The target was a HEPN domain-containing protein.

Target sequence: MVSIEWCCKQKDGIRLIEQNENLSQGYIKMAEASIGTMTREKDYNLMFAISACYYSMYYSLYAILMRLGIKCEIHSCTLEFMKLALSDFYSEQDIKTIKKAFNLRNIAQYYIDKIIEKKESDFIIGQAPLFLEKSKQALSKINENDIKQIRDKIIDIKEKRGNKKGD

Starting minibinder sequence: GLSPALLRRMEELRRRMRAARADPDEKSGQRAFMKIFDEVDKLLNRYPSQELLALFKEAIDAKDAFVAAIKERARRQ

Nothing here rests on binding measurements; every structure and effect is a prediction.

## Round 1: Met34Ser + Phe37Trp

In the binder's second helix, Met34 lay against target Phe48 and Gln109, and Phe37 against target Phe48 and Tyr55. Predicted affinity rose with the two substitutions, and the variant became the parent sequence. Ser34 only grazed target Phe48, while Trp37 kept both aromatic partners and also reached target Thr37 and Ala52. The larger ring may have filled this surface better, although neither substitution was tested alone.

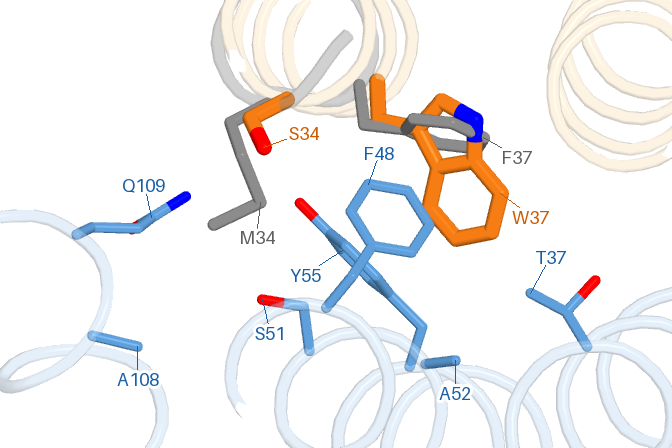
Met34Ser + Phe37Trp near target Phe48, Tyr55 and Gln109, with old side chains gray, new ones orange and target residues blue. Each close-up shows one of several predicted models, with close polar atoms joined by dashes; the text counts only contacts that most of the models share.

## Round 2: Trp37Phe + Lys71Arg

Binder Trp37 touched target Thr37, Phe48, Ala52 and Tyr55, and Lys71, in the binder's third helix, rested on target Tyr44. The pair was predicted to be severely damaging and was dropped. The binder docked differently, with Phe37 on target Gln109 and Tyr110 and Arg71 lacking a stable partner. The contacts did not explain why such conservative changes moved it.

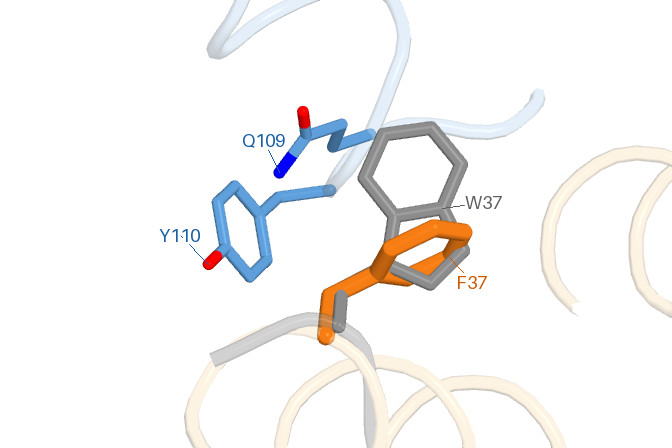
Trp37Phe with target Gln109 and Tyr110, the two binders superimposed.

## Round 3: Asn45Lys + Pro48Ser

Binder Asn45 met target Glu73, and the binder's loop residue Pro48 sat against target Met66 and Lys71. Predicted affinity fell sharply, so the parent sequence stayed. The binder shifted, taking Trp37 off target Thr37 and Phe48. Ser48 moved to target Gly26 and Tyr27, and Lys45 lay among target tyrosines near the like-charged Arg105. Either the added charge or the loss of proline's rigidity could have been responsible.

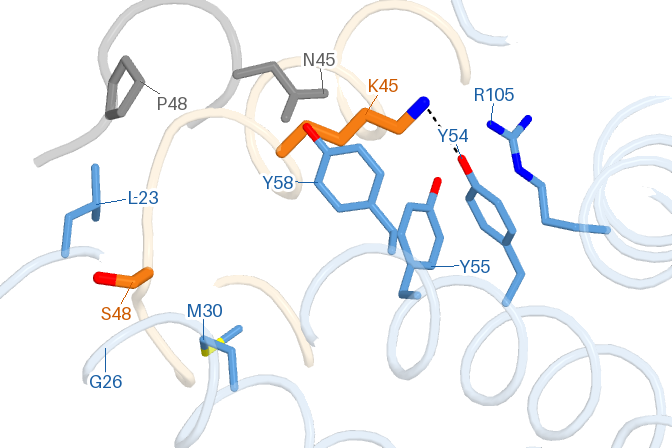
Asn45Lys + Pro48Ser with target Gly26, Tyr54, Tyr55, Tyr58 and Arg105.

## Round 4: Lys63Ala + Lys71Arg

Binder Lys63 formed a salt bridge with target Glu41 and touched target Phe48; binder Lys71 leaned on target Tyr44. This combination was predicted to be advantageous and was carried forward. Ala63 still touched target Phe48, now joined by binder Gln30 and Phe33, and Arg71 added a hydrogen bond to target Tyr44. Closer packing around that phenylalanine, together with the new bond, may have outweighed losing the salt bridge and contacts with target Thr37.

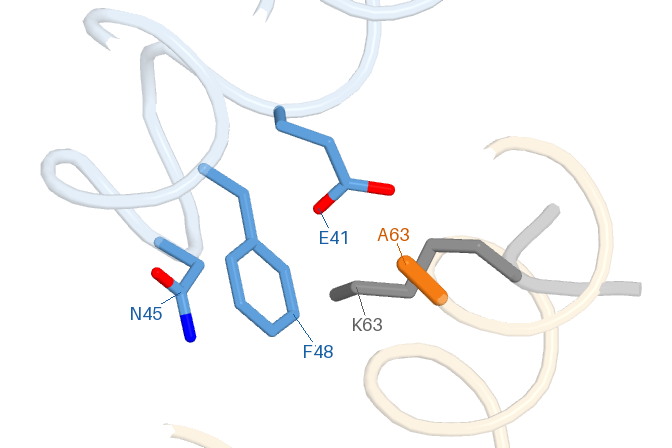
Lys63Ala beside target Glu41, Asn45 and Phe48.

## Round 5: Asp38Asn + Arg46Leu

Binder Asp38 and Arg46 made salt bridges with target Arg105 and Glu73, respectively. Replacing both left predicted affinity about level, and the parent sequence was retained. Asn38 hydrogen-bonded to target Gln109, while Leu46 preserved the packing against target Glu73 and a backbone hydrogen bond to target Lys71. Neither salt bridge appeared essential.

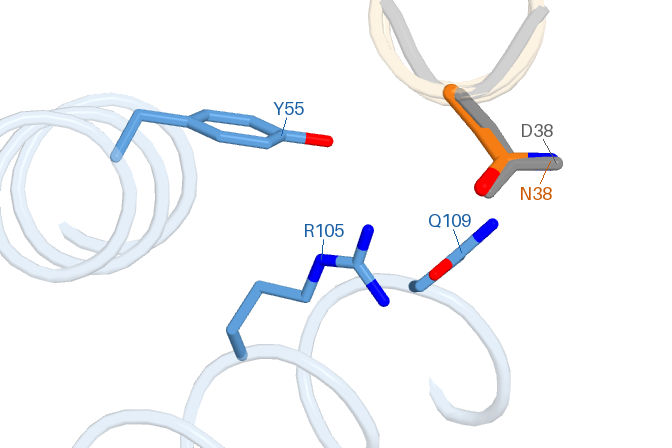
Asp38Asn with target Tyr55, Arg105 and Gln109.

## Round 6: Ser34Arg + Pro48Val

Binder Ser34 touched target Gln109, and Pro48 nestled against target Tyr27, Met66 and Lys71. A large fall in predicted affinity ruled the variant out. It could not be placed reliably on the target, leaving no contacts to interpret. Arginine may have been repelled by target Arg105, or valine may have altered the loop's shape.

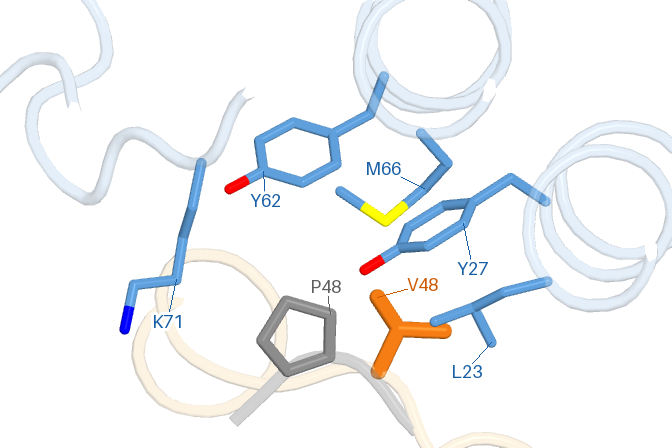
Pro48Val overlaid on the parent complex, near target Tyr27, Met66 and Lys71.

## Round 7: Phe33Val + Phe56Arg

Binder Phe33 contacted target Phe48, while Phe56 sat among target Met30, Tyr55 and Tyr59. The substitutions were predicted to be damaging and were not kept. Both new residues retained those partners, and Arg56 added a hydrogen bond to target Tyr59, but binder Ser34 lost target Gln109. Placing a charge in a largely nonpolar patch, or shrinking residue 33, plausibly cost more than the bond returned.

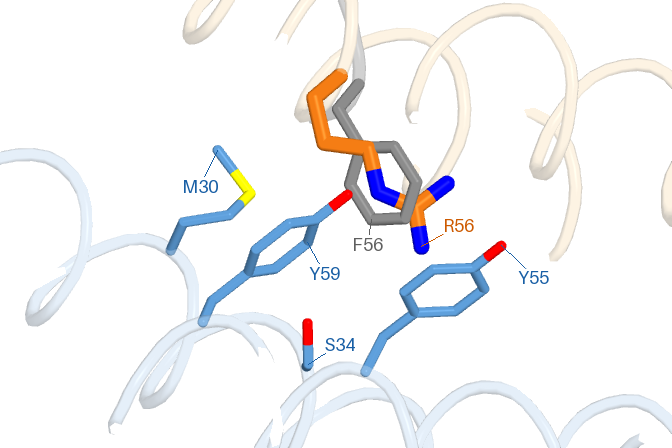
Phe56Arg among target Met30, Tyr55 and Tyr59.

## Round 8: Trp37Met + Leu53Ser

Binder Trp37 covered target Phe48, Ser51 and Tyr55, and Leu53 covered target Gly26, Tyr27 and Met30. Predicted affinity fell steeply, and the parent sequence stood. No dependable binding arrangement emerged, perhaps because both contacting helices lost hydrophobic bulk at once.

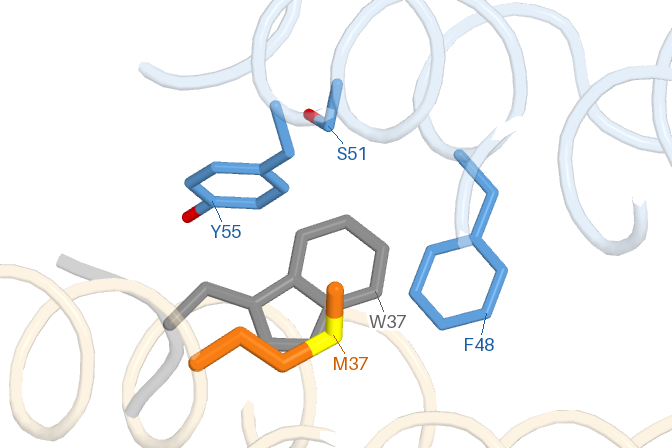
Trp37Met with target Phe48, Ser51 and Tyr55.

## Round 9: Leu44Lys + Arg71Ala

Binder Leu44 lay against target Tyr27 and Tyr59, while Arg71 both touched and hydrogen-bonded to target Tyr44. Predicted to be strongly damaging, the pair was discarded. Lys44 stayed by the same tyrosines, but Ala71 had no lasting contact, and binder Ile60 lost target Ala33. Likely costs were the partial burial of lysine's charge and the lost hold on target Tyr44.

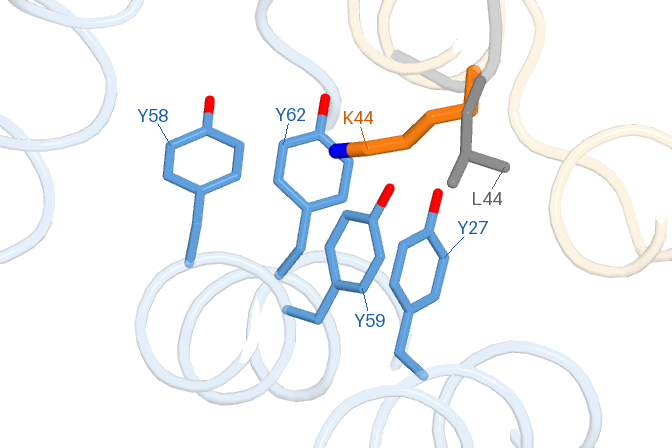
Leu44Lys beside target Tyr27, Tyr58, Tyr59 and Tyr62.

## Round 10: Arg31Gln + Phe56Met

Binder Arg31 touched target Ile112, and Phe56 occupied the patch formed by target Met30, Tyr55 and Tyr59. The changes were predicted to be tolerated but were not adopted. All these contacts persisted, and binder Ile60 also reached target Met30. Methionine, flexible and nonpolar, seemed an adequate stand-in for the ring.

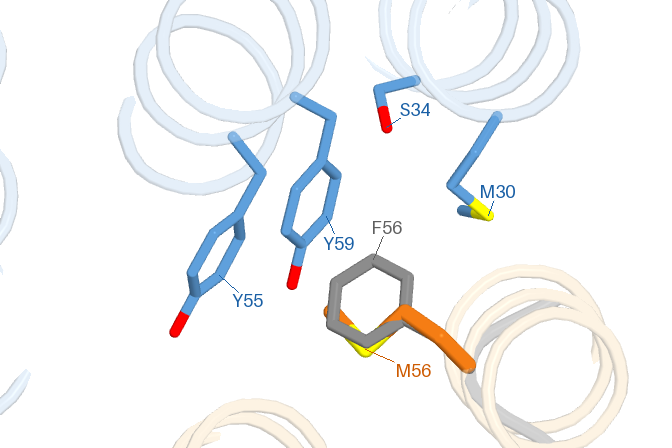
Phe56Met with target Met30, Tyr55 and Tyr59.

## Round 11: Pro48Arg + Phe56Glu

Binder Pro48 adjoined target Tyr27, Met66 and Lys71, and Phe56 adjoined target Met30, Tyr55 and Tyr59. With both replaced, predicted affinity fell far below that of the parent sequence, which was kept. The binder's position became uncertain. Charged groups are costly to strip of water and probably suited these mostly nonpolar sites poorly.

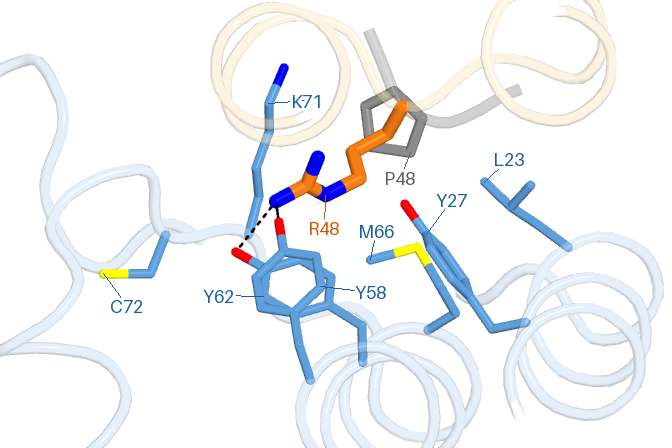
Pro48Arg near target Tyr27, Tyr62, Met66 and Lys71.

## Round 12: Leu44Met + Leu53Ser

Both binder leucines touched target Tyr27; Leu44 also met target Tyr59, and Leu53 target Gly26 and Met30. This pair was predicted to be very damaging and was set aside. Met44 kept its partners and gained a backbone hydrogen bond with target Tyr27, whereas Ser53 retained only target Met30. Lost packing at position 53 was the likelier cause, consistent with round 8, though Leu53Ser was not isolated.

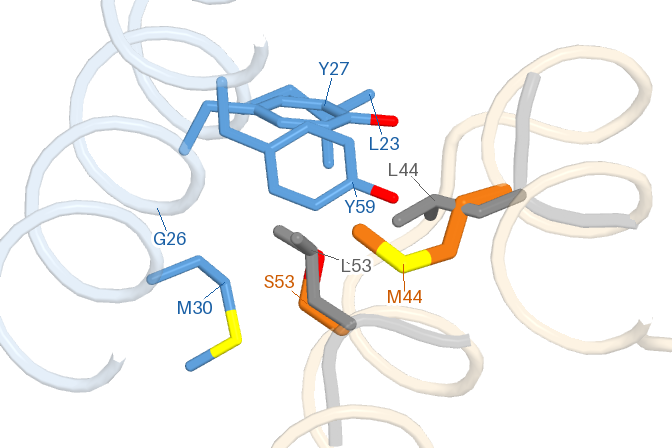
Leu44Met + Leu53Ser with target Gly26, Tyr27, Met30 and Tyr59.

## Round 13: Ser34Leu + Phe56Met

Binder Ser34 bordered target Gln109, and Phe56 rested on target Met30, Tyr55 and Tyr59. Predicted affinity hardly moved, leaving the parent sequence in place. Leu34 reached target Met47 and Phe48, and Met56 again preserved the ring's contacts. Elsewhere, binder Asp64 gained a hydrogen bond to target Thr37, while binder Asn45 lost target Glu73. The gains and losses may have cancelled.

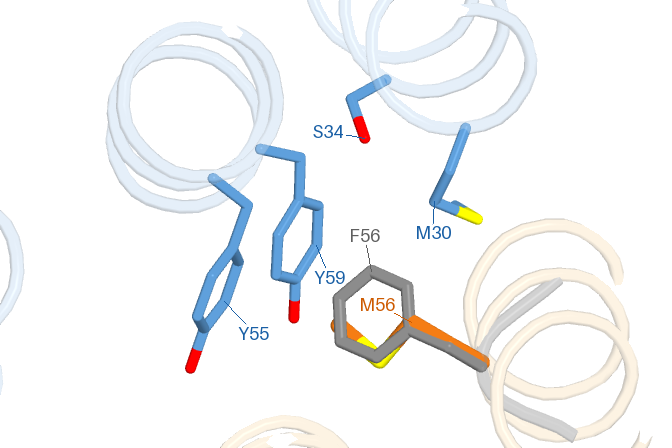
Phe56Met beside target Met30, Ser34, Tyr55 and Tyr59.

## Round 14: Ser34Leu + Asp64Ser

Binder Ser34 touched target Gln109, and Asp64 formed a salt bridge with target Arg40 while lying close to the target's negatively charged Glu41. Predicted affinity rose, making this the new parent sequence. Leu34 settled on target Phe48, Ser64 hydrogen-bonded to both target Arg40 and Glu41, and binder Asp38 gained a hydrogen bond to target Gln109. Since Ser34Leu had brought no gain in its previous pairing, relief of charge repulsion at position 64 was a plausible but unproven explanation.

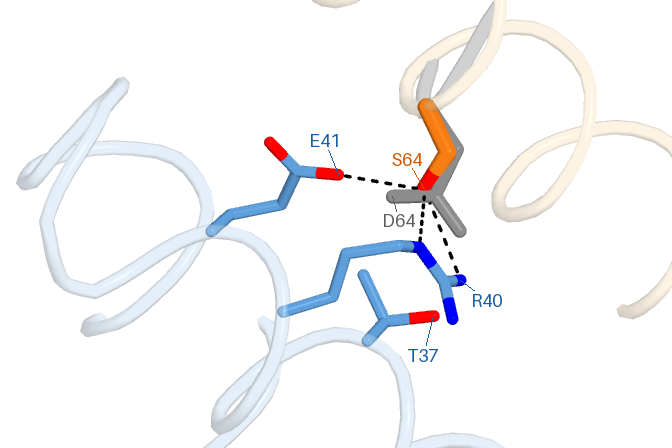
Asp64Ser with target Thr37, Arg40 and Glu41.

## Round 15: Trp37Phe + Ile60Leu

Binder Trp37 spanned target Phe48, Ser51, Ala52 and Tyr55, and Ile60 touched target Ala33 and Thr37. The substitutions were predicted to be tolerated, without displacing the parent sequence. Phe37 held the two aromatic partners, and Leu60 matched isoleucine's contacts. In contrast to round 2, the smaller ring apparently sufficed, suggesting that its effect depended on the surrounding sequence.

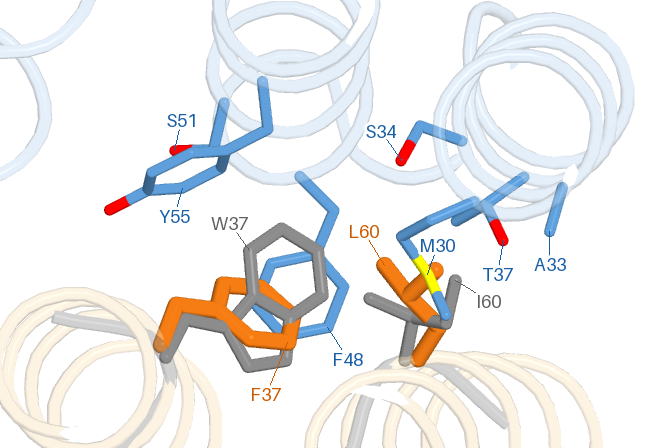
Trp37Phe + Ile60Leu with target Ala33, Thr37, Phe48 and Tyr55.

## Round 16: Leu44Pro + Arg71Ser

Binder Leu44 contacted target Tyr27 and Tyr59, and Arg71 was hydrogen-bonded to target Tyr44. Predicted affinity fell heavily, and the variant was dropped. No trustworthy complex was obtained. Proline may have distorted the second helix, while serine was probably too short to reach target Tyr44.

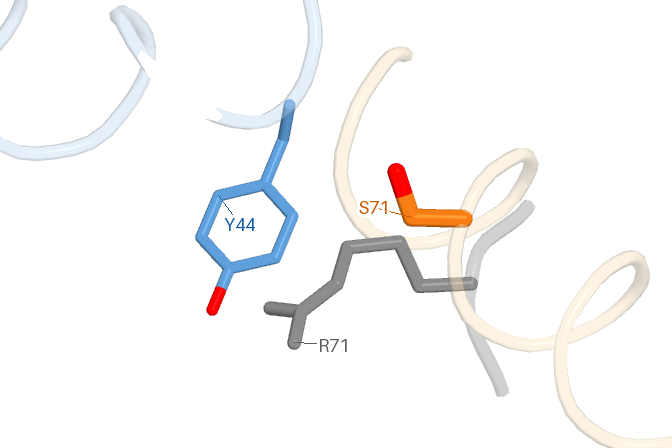
Arg71Ser beside target Tyr44.

## Round 17: Glu26Gln + Asp38Ser

Binder Glu26 only brushed target Tyr44 and Asn45, whereas Asp38 had a salt bridge to target Arg105 and a hydrogen bond to target Gln109. Predicted affinity was essentially unchanged, and the parent sequence remained. Gln26 stayed peripheral, Ser38 kept the hydrogen bond, and binder Lys27 formed a salt bridge with target Asp113. As in round 5, the charge at position 38 looked dispensable.

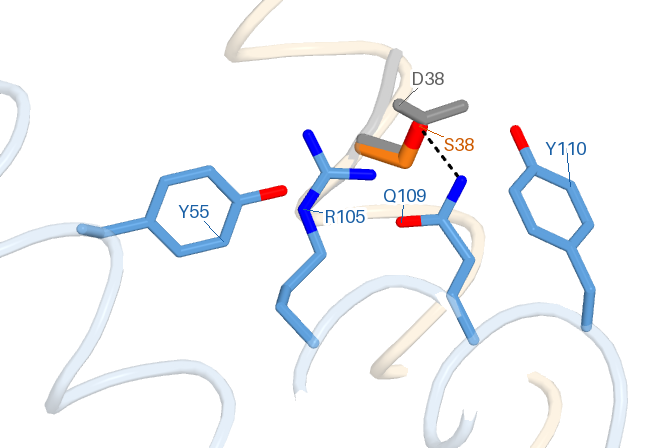
Asp38Ser with target Arg105, Gln109 and Tyr110.

## The final design

The best design came from round 14 and carried Met34Leu + Phe37Trp + Lys63Ala + Asp64Ser + Lys71Arg. Its predicted affinity was far above that of the starting design, and its interface was modelled with confidence.

Final sequence: GLSPALLRRMEELRRRMRAARADPDEKSGQRAFLKIWDEVDKLLNRYPSQELLALFKEAIDAASAFVAAIRERARRQ

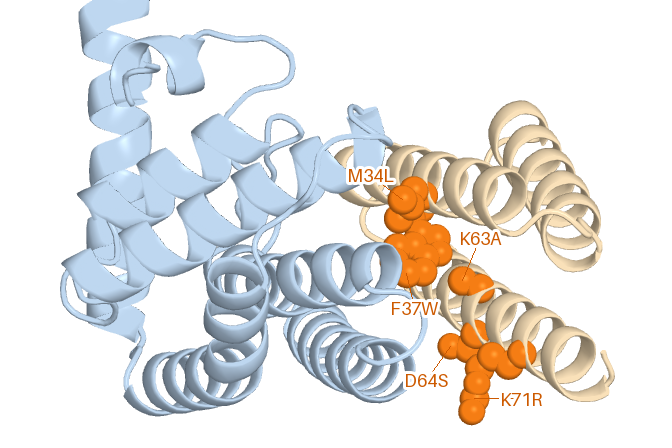
The whole final complex, with the target pale blue, the binder pale orange and side chains that differ from the start as orange spheres.

## What the target wanted from a binder

The predictions favored nonpolar packing in two areas. In the first, binder Leu44, Leu53 and Phe56 covered target Tyr27, Met30 and Tyr59, with methionine acceptable at 56 and the binder's Pro48 alongside. In the second, an aromatic residue at binder position 37 spanned target Phe48 and Tyr55, while binder Phe33, Leu34 and a small Ala63 gathered around that phenylalanine.

Among polar contacts, the favored design had a neutral hydrogen-bonding serine at 64, facing target Arg40 and Glu41, and a long arginine at 71, reaching target Tyr44. Binder Asp41 hydrogen-bonded to target Tyr59 and His75 but was never varied. Salt bridges from binder positions 38, 46, 63 and 64 appeared replaceable.

The predictions argued against charges at binder positions 44, 48 and 56, proline at 44, any tested replacement of Pro48, and short side chains at 53 or 71. Arg34 and Lys45 appeared only in disfavored binders that had also lost Pro48. Because every round changed two residues, these single-position preferences remained inferences.